Researcher: The target is 2-amino-4-hydroxy-6-hydroxymethyldihydropteridine pyrophosphokinase from Pseudomonadota.

Target sequence: MRQVAVSIGSNIDREHNVRTAVRALRTRFDGVSCSPIYRSEAVGFDGPHFFNLVAAFMSELSVLELLAGLREIESRQGRARAGNSFHSRPIDIDLLLFGDEVLYGQGLDVPRGEILDHAHVLKPLSVVLPAGRHPISGESYADLWSQVAAKSTALLEEIELSLE

Starting minibinder: RRAEVFRALRRLRRRYPQLKRAEIIDDETIVLYVPPGVPIREYRDARRALRRFVRRFPDVLLVVRRDPSRR

The two are predicted to dock like this:
């Protein structure tokens, strides 16, 4: 059993696509815990604001089996808009953590760099796994967020949305 | 392609001394050992280089482990 964390983001039909993704995760995996949803600005382009959250669960899958499952969920939801650019996506699901593993290559990038680089990843992660420790730094995600919160210029607004 | 991977890996380890030891498991899997307590700044620089490495050699999986042998 390994502690898994994934980020979920959407800037198109955001309520529907976030709900659909969370439902798909809960169908496929047991015991999925979700953070609150936060609204954040698009990173890297001028576009609609994102809804972002982090989901956490325990899994016995291999990391490649897990990644394949996440890609299947993402692909099933993303199929509706052929030719859509990277600027607007129905859903983004990224693997953030796979236990304490540090893996690069074959489509893997864990622990994901965005945990330390982006408030819209770190904040929801710190809420769903406050006592979890970053595999490299050894610090808890609650402590990492405390260090960033006083200095963050990112605007994160908690959104009221039932994920049931 | 194996020889090219090993040459690139040797070059990478010279540039990033915190990657002190490498163990080649098979044609696709390489374990890199780092000492405990690598500062975040040094980790971030090494991570960028490791990501460039796996972009050049997309079949490779790099596994990073803490080196338990030195205290």
């Amino acid at each position: 059993m390994r502690q898994v964390a994934v980020s979920i983001g959407s800037n198109i039909d955001r309520e529907h696509n976030v709900r659909t993704a969370v439902r798909a995760l809960r169908t496929r995996f047991d015991g999925v815990s979700c953070s609150p949803i936060y609204r954040s600005e698009a990173v890297g382009f001028d576009g609609p604001h994102f809804f972002n959250l982090v989901a956490a669960f325990m899994s016995e899958l291999s990391v490649l089996e897990l990644l394949a499952g996440l890609r299947e969920i993402e692909s099933r939801q993303g199929r509706a808009r052929a030719g859509n650019s990277f600027h607007s996506r129905p859903i983004d699901i990224d693997l953030l953590l796979f236990g304490d593993e540090v893996l690069y290559g074959q489509g893997l990038d864990v622990p994901r760099g965005e945990i330390l680089d982006h408030a819209h990843v770190l904040k929801p992660l710190s809420v769903v796994l406050p006592a979890g420790r970053h595999p490299i730094s050894g610090e808890s995600y609650a402590d990492l967020w405390s260090q960033v919160a006083a200095k963050s210029t990112a605007l994160l607004e908690e959104i009221e949305l039932s994920l049931e | 392609r194996r020889a090219e991977v090993f040459r690139a890996l040797r070059r990478l380890r010279r540039r990033y001394p915190q990657l002190k030891r490498a163990e080649i498991i098979d044609d696709e899997t390489i374990v890199l050992y780092v000492p405990p307590g690598v500062p975040i700044r040094e980790y971030r620089d090494a991570r960028r280089a490791l990501r460039r490495f796996v972009r050049r050699f997309p079949d490779v999986l790099l596994v990073v482990r803490r080196d338990p042998s030195r205290r």

Modeller: All structures and binding outcomes here are computed predictions, with nothing measured experimentally.

Researcher: The first mutant changes the binder's Glu28→Arg and Pro58→His, loop residues that graze the target's Gln106. What happens?

Modeller: Predicted binding is about the same, so the baseline stays. Both replacements remain peripheral, although binder Val38 now meets target Ile136.

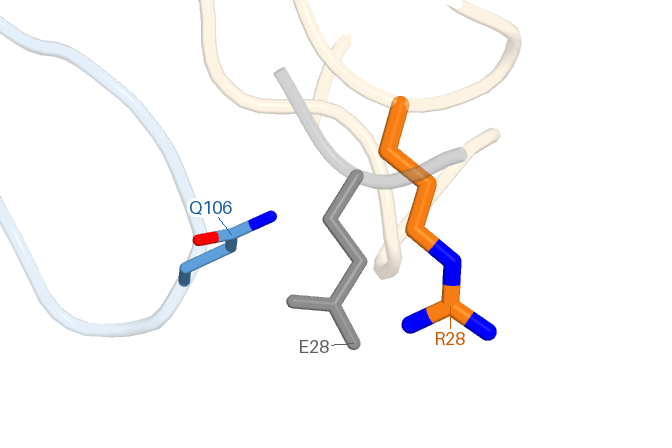
Glu28→Arg near target Gln106, with the old side chain gray, the new one orange and target residues blue. In every panel, a dashed line is a polar contact in that particular model; the text counts only contacts that most of the models share.

Researcher: What about Val54→Ile with Leu62→Arg? Val54, in the binder's second helix, rests on target Tyr104 and Gly105. Leu62, in its third strand, pairs backbones with Tyr104.

Modeller: The predicted loss is large. No reliable bound arrangement emerges, so contacts cannot explain it.

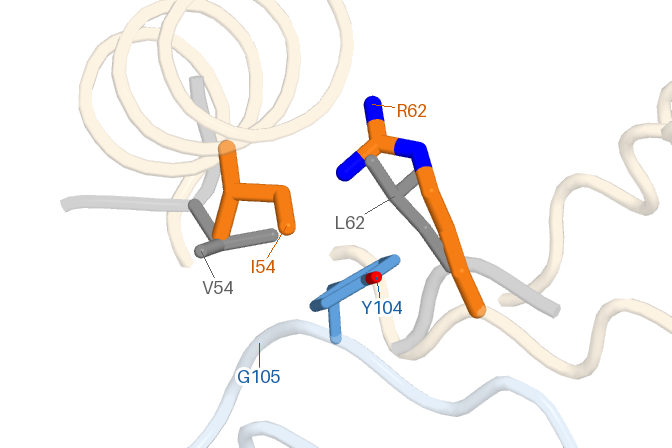
Leu62→Arg and Val54→Ile with target Tyr104 and Gly105.

Researcher: And Arg51→Met with Val63→Leu? The helical Arg51 forms a salt bridge with target Asp109, while Val63, on the strand, touches target Leu103.

Modeller: This scores level with the baseline and is set aside. Met51 lies against target Tyr104 and Asp109, and Leu63 retains the Leu103 contact. Binder Arg44 loses its hydrogen bond to target Leu116's backbone. New packing may offset the lost polar interactions.

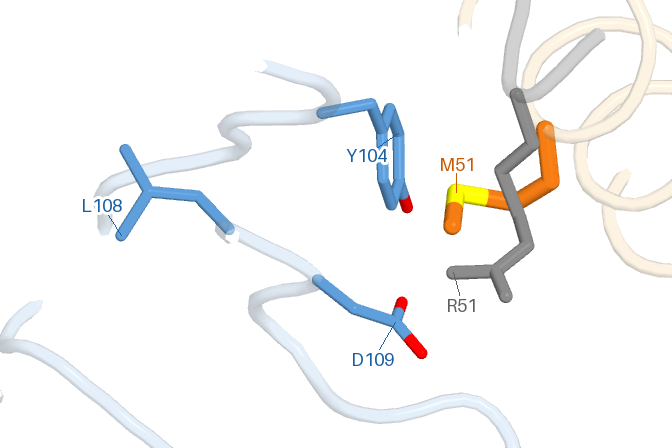
Arg51→Met beside target Tyr104 and Asp109.

Researcher: Next come Ile40→Gln and Tyr43→Phe, both helical. Ile40 contacts target Ser137. Tyr43 hydrogen-bonds to target Tyr104 and leans on Ile136.

Modeller: Predicted affinity hardly moves, and neither is kept. Gln40 still reaches Ser137, and Phe43 keeps Ile136 but has no hydroxyl for the hydrogen bond, which therefore seems dispensable here.

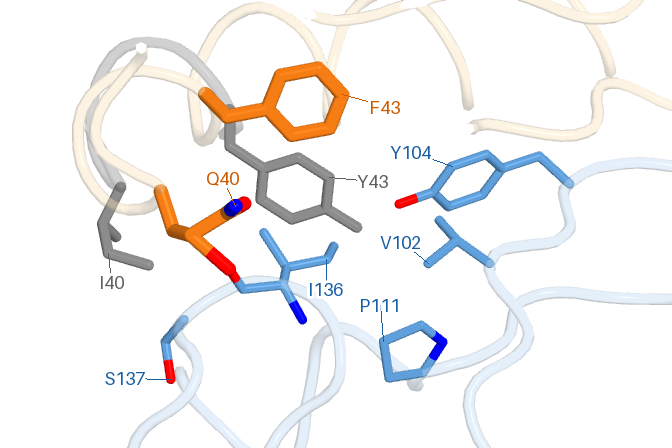
Tyr43→Phe and Ile40→Gln near target Tyr104, Ile136 and Ser137.

Researcher: How do Arg47→Lys and Leu50→Val fare? Both helical residues lie against target Tyr104, and Arg47 also touches Gly113 and pairs with Asp109.

Modeller: They are expected to reduce affinity greatly. Lys47 keeps Tyr104 and the salt bridge, and hydrogen-bonds to target Pro111's backbone, but leaves Gly113. Val50 still touches Tyr104. Lysine's smaller tip and valine's shorter reach may cover this patch less well.

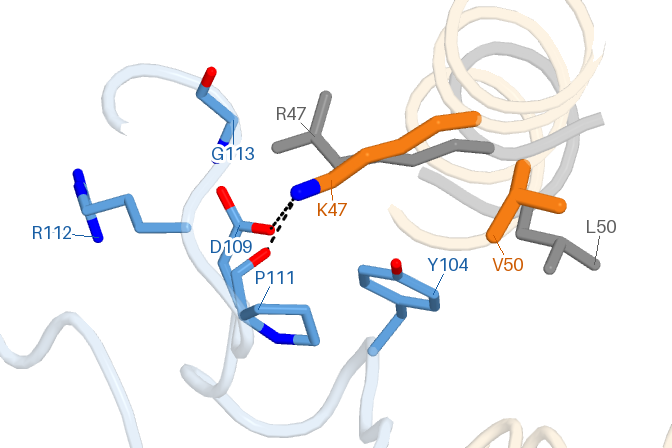
Arg47→Lys and Leu50→Val around target Tyr104, Asp109 and Gly113.

Researcher: Take Glu28→Thr with Gly37→Asn, both in loops. Glu28 skims target Gln106, and Gly37 has no lasting target contact.

Modeller: The calculation favors this mutant, which becomes the baseline. Thr28 still skims Gln106, while Asn37 brushes target Ile136, Ser137 and Gly138. Such light contacts explain little, though replacing a flexible glycine might steady the loop.

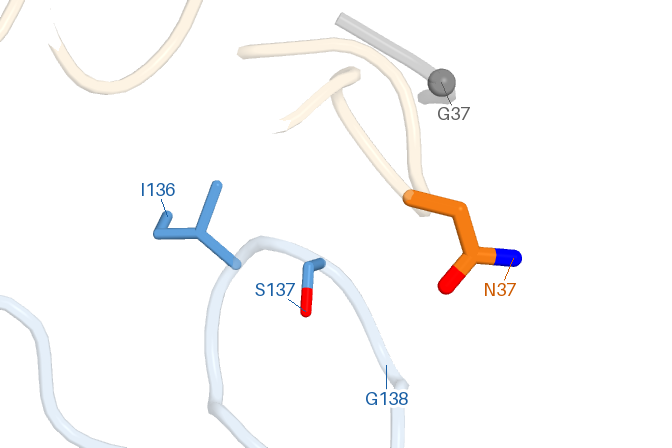
Gly37→Asn beside target Ile136, Ser137 and Gly138.

Researcher: What of Val60→Tyr and Leu61→Trp? Val60, in a loop, lightly meets target Tyr104, Gly105 and Gln106. Leu61, on the strand, rests against Gln106.

Modeller: Predicted binding is weaker, and both are dropped. Tyr60 stays marginal, while Trp61 spreads across the target's Val63, Leu64, Leu103, Gln106 and Leu108. The added contact does not explain the loss; perhaps the bulky rings fit awkwardly.

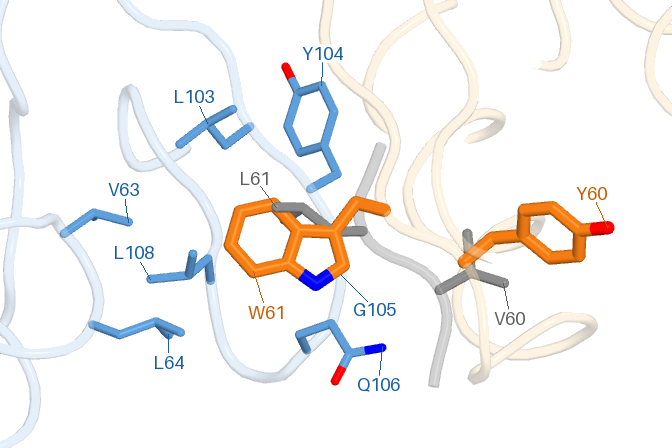
Leu61→Trp and Val60→Tyr near target Leu103, Tyr104, Gln106 and Leu108.

Researcher: Consider Arg47→His with Val63→Tyr. Arg47 contacts target Tyr104, Asp109 and Gly113, and Val63 contacts target Leu103.

Modeller: That scores far below the baseline. His47 hydrogen-bonds to Tyr104 and the Gly113 backbone and reaches target Leu116, but the Asp109 salt bridge disappears. Tyr63 stays on Leu103. Binder Tyr43 also loses target Leu116 and His134. A shorter, mostly neutral histidine may be a poor partner for Asp109, though Tyr63 could contribute.

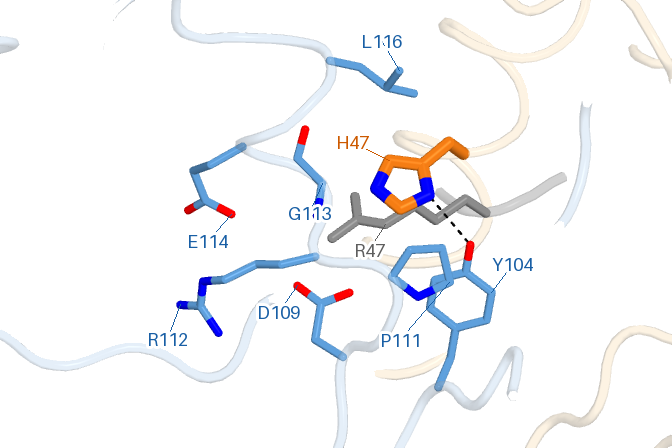
Arg47→His among target Tyr104, Asp109, Gly113 and Leu116.

Researcher: And Asn37→Trp with Arg47→Lys? Asn37 brushes the target's loop from Ile136 to Gly138, while Arg47 has those same partners.

Modeller: It is a predicted loss, so the baseline holds. Trp37 finds no stable contact, and Lys47 again exchanges Gly113 for Pro111's backbone while keeping the salt bridge. Both lysine mutants fall short, suggesting that charge alone is insufficient, although each carries another change.

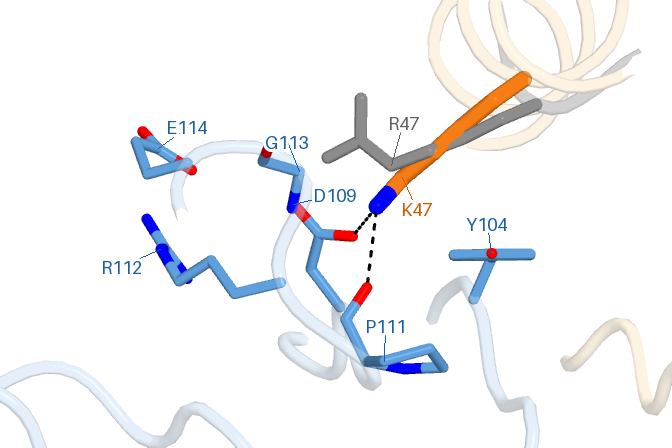
Arg47→Lys near target Tyr104, Asp109, Pro111 and Gly113.

Researcher: Now Arg47→Asn with Val54→Tyr. Arg47 spans target Tyr104, Asp109 and Gly113, and Val54 covers Tyr104 and Gly105.

Modeller: The calculation strongly disfavors it. Asn47 only grazes target Tyr104 and Ile136. Tyr54 keeps valine's contacts and hydrogen-bonds to Asp109, but binder Arg44 loses its salt bridge to target Asp117. The new bond probably cannot make up for the missing charge pairs.

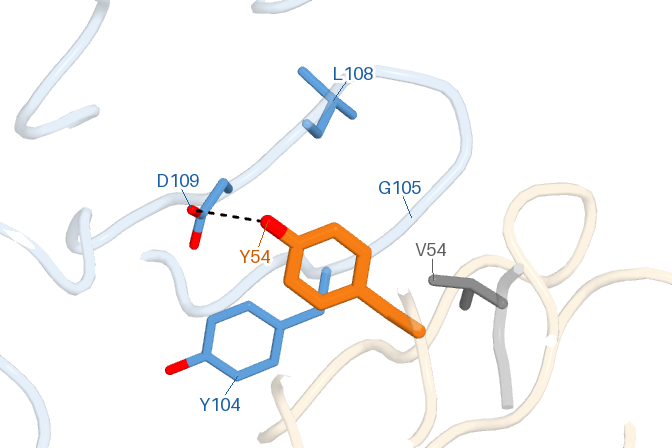
Val54→Tyr beside target Tyr104, Gly105 and Asp109.

Researcher: What about Ile40→Asn and Val64→Arg? In this baseline Ile40 touches target Leu116 and Ser137. Val64, on the strand, pairs backbones with target Val102 and nestles against it and Tyr104.

Modeller: Predicted binding is much weaker. Asn40 retains only Leu116. Arg64 keeps its Val102 interactions but trades Tyr104 for target Ile136. A charge among these hydrophobic groups is plausibly costly, as may be the shorter reach at 40.

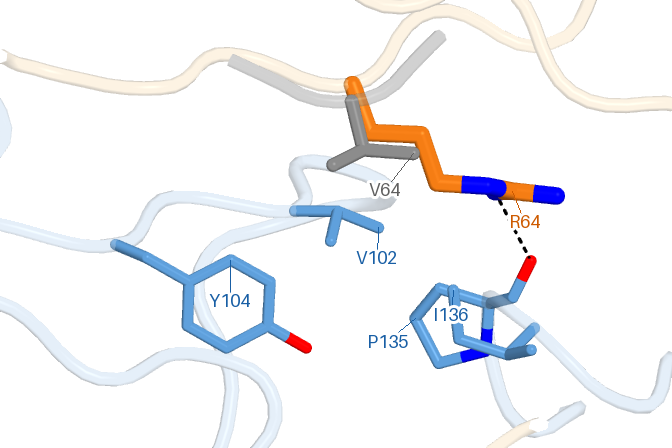
Val64→Arg near target Val102, Tyr104 and Ile136.

Researcher: Then Leu50→Ser and Leu61→Gln, where the leucines touch target Tyr104 and Gln106 respectively?

Modeller: Expect a steep drop in affinity. Both replacements keep their partners, so contacts alone do not account for it. Polar side chains presumably bury less hydrophobic surface than leucines.

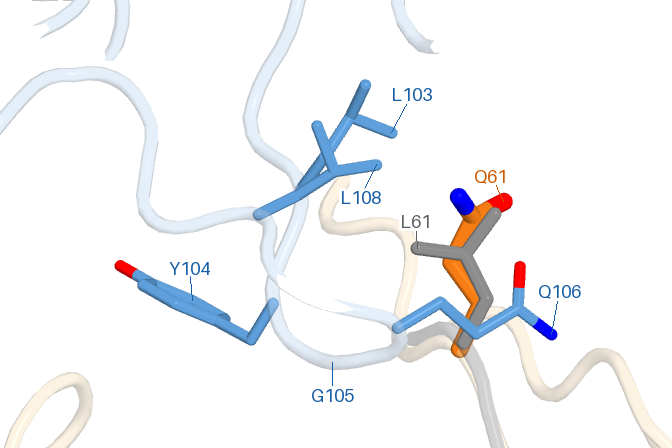
Leu61→Gln near target Leu103, Gly105 and Gln106.

Researcher: How about Leu50→Phe with Val64→Leu? Both touch target Tyr104, and Val64 also lies against Val102 and pairs with its backbone.

Modeller: The calculation shows no real preference, and the baseline stands. All those contacts persist, suggesting that these positions accept somewhat larger hydrophobic side chains.

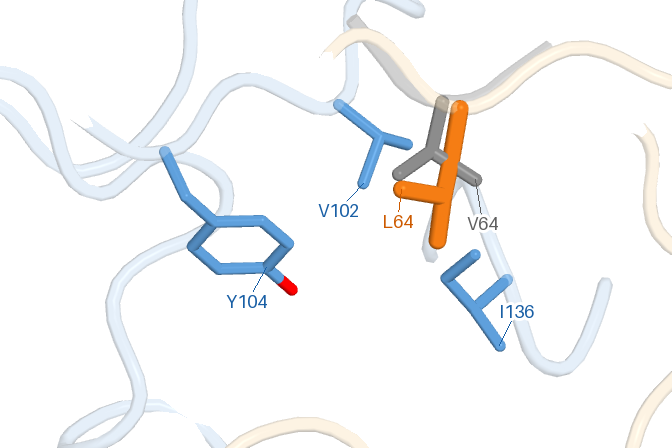
Val64→Leu with target Val102, Tyr104 and Ile136.

Researcher: Next are Arg51→Ile and Val60→Ile. Arg51 has its salt bridge to target Asp109, and Val60 skirts target Tyr104 through Gln106.

Modeller: Together they are expected to enhance affinity, and both enter the baseline. Ile51 gives up the bridge and settles against Tyr104, while Ile60 remains peripheral. Binder Tyr43 gains packing with Tyr104 and loses target Leu116, and binder Arg48 pairs with target Asp117. Fuller enclosure of Tyr104 may help, but Met51 also reached it without a predicted gain, so the credit stays with the pair.

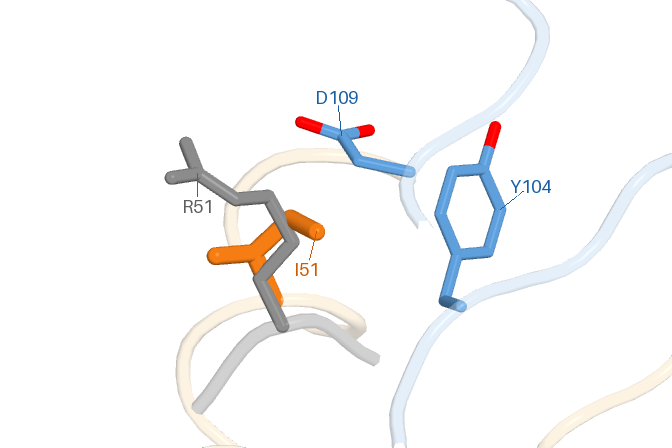
Arg51→Ile beside target Tyr104 and Asp109.

Researcher: And Ile40→Glu with Pro58→Val? Ile40 now sits against target Leu116, His134, Ser137 and Leu144, whereas Pro58 just grazes Gln106.

Modeller: This scores well below the baseline, by a large margin. Glu40 merely brushes target Ile136, and Val58 stays peripheral. Binder Val38 loses Ile136, and binder Arg44 loses target Leu116 and Asp117. Since neutral glutamine was tolerated at 40, an acid may be unwelcome in this largely hydrophobic patch near Asp117.

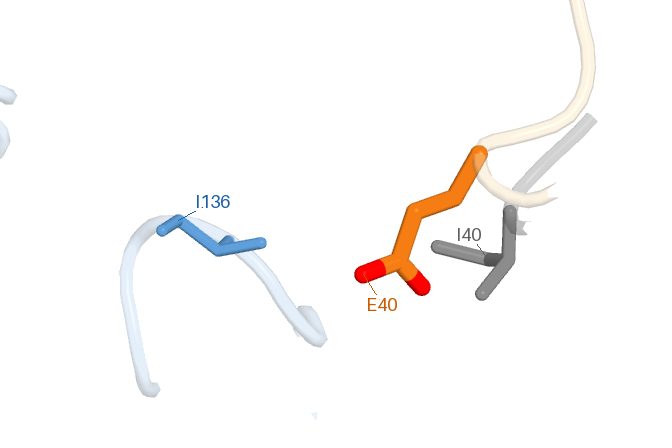
Ile40→Glu near target Ile136, with the old binder laid onto the new pose.

Researcher: What about Val34→Ile and Leu61→His? Val34, in the second strand, lightly touches target Ile136, and Leu61 rests on target Gln106.

Modeller: The pair brings a large predicted loss and is dropped. Ile34 sits more firmly against Ile136, and His61 adds target Gly105 and a hydrogen bond to Gln106. These gains leave the loss unexplained, though every mutant replacing Leu61 is disfavored.

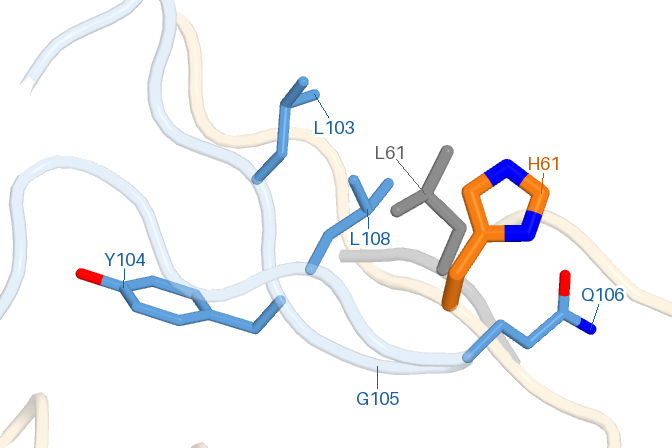
Leu61→His beside target Gly105 and Gln106.

Researcher: Which design comes out best overall?

Modeller: The one carrying Glu28→Thr, Gly37→Asn, Arg51→Ile and Val60→Ile. Its predicted binding is far stronger than the starting design's, with a confidently modelled interface.

Final sequence: RRAEVFRALRRLRRRYPQLKRAEIIDDTTIVLYVPPNVPIREYRDARRALIRFVRRFPDILLVVRRDPSRR

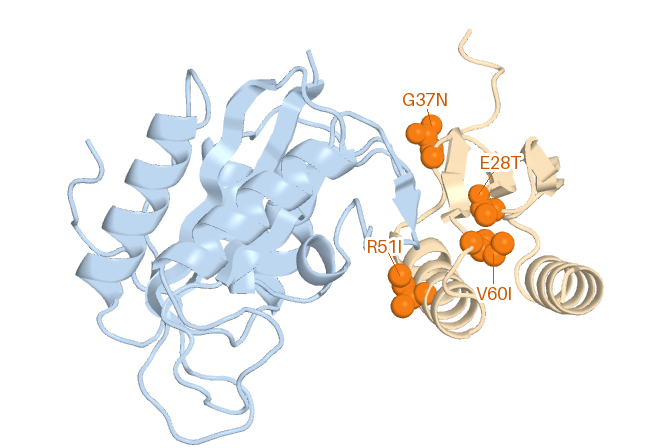
The final complex, target pale blue and binder pale orange, with side chains that differ from the start as orange spheres.

Researcher: So what does this target want from a binder?

Modeller: The predictions favor surrounding target Tyr104 with binder Tyr43, Arg47, Leu50, Ile51, Val54 and Val64, while the backbones of binder Leu62 and Val64 pair with target Tyr104 and Val102. Binder position 50 appears to suit leucine or phenylalanine, 64 valine or leucine, 43 an aromatic ring and 61 leucine. Binder Ile40 covers the patch around target Leu116 and Leu144.

Around this core, the favored design pairs binder Arg47 with target Asp109, Arg44 and Arg48 with target Asp117, and Arg65 with target Glu101. Position 51 does not seem to need a charge.

The calculations argue against replacing the binder's Arg47 or Leu61, shrinking Leu50, or placing glutamate or asparagine at 40 or arginine at 62 or 64. Since the changes come in pairs, each individual preference remains an inference.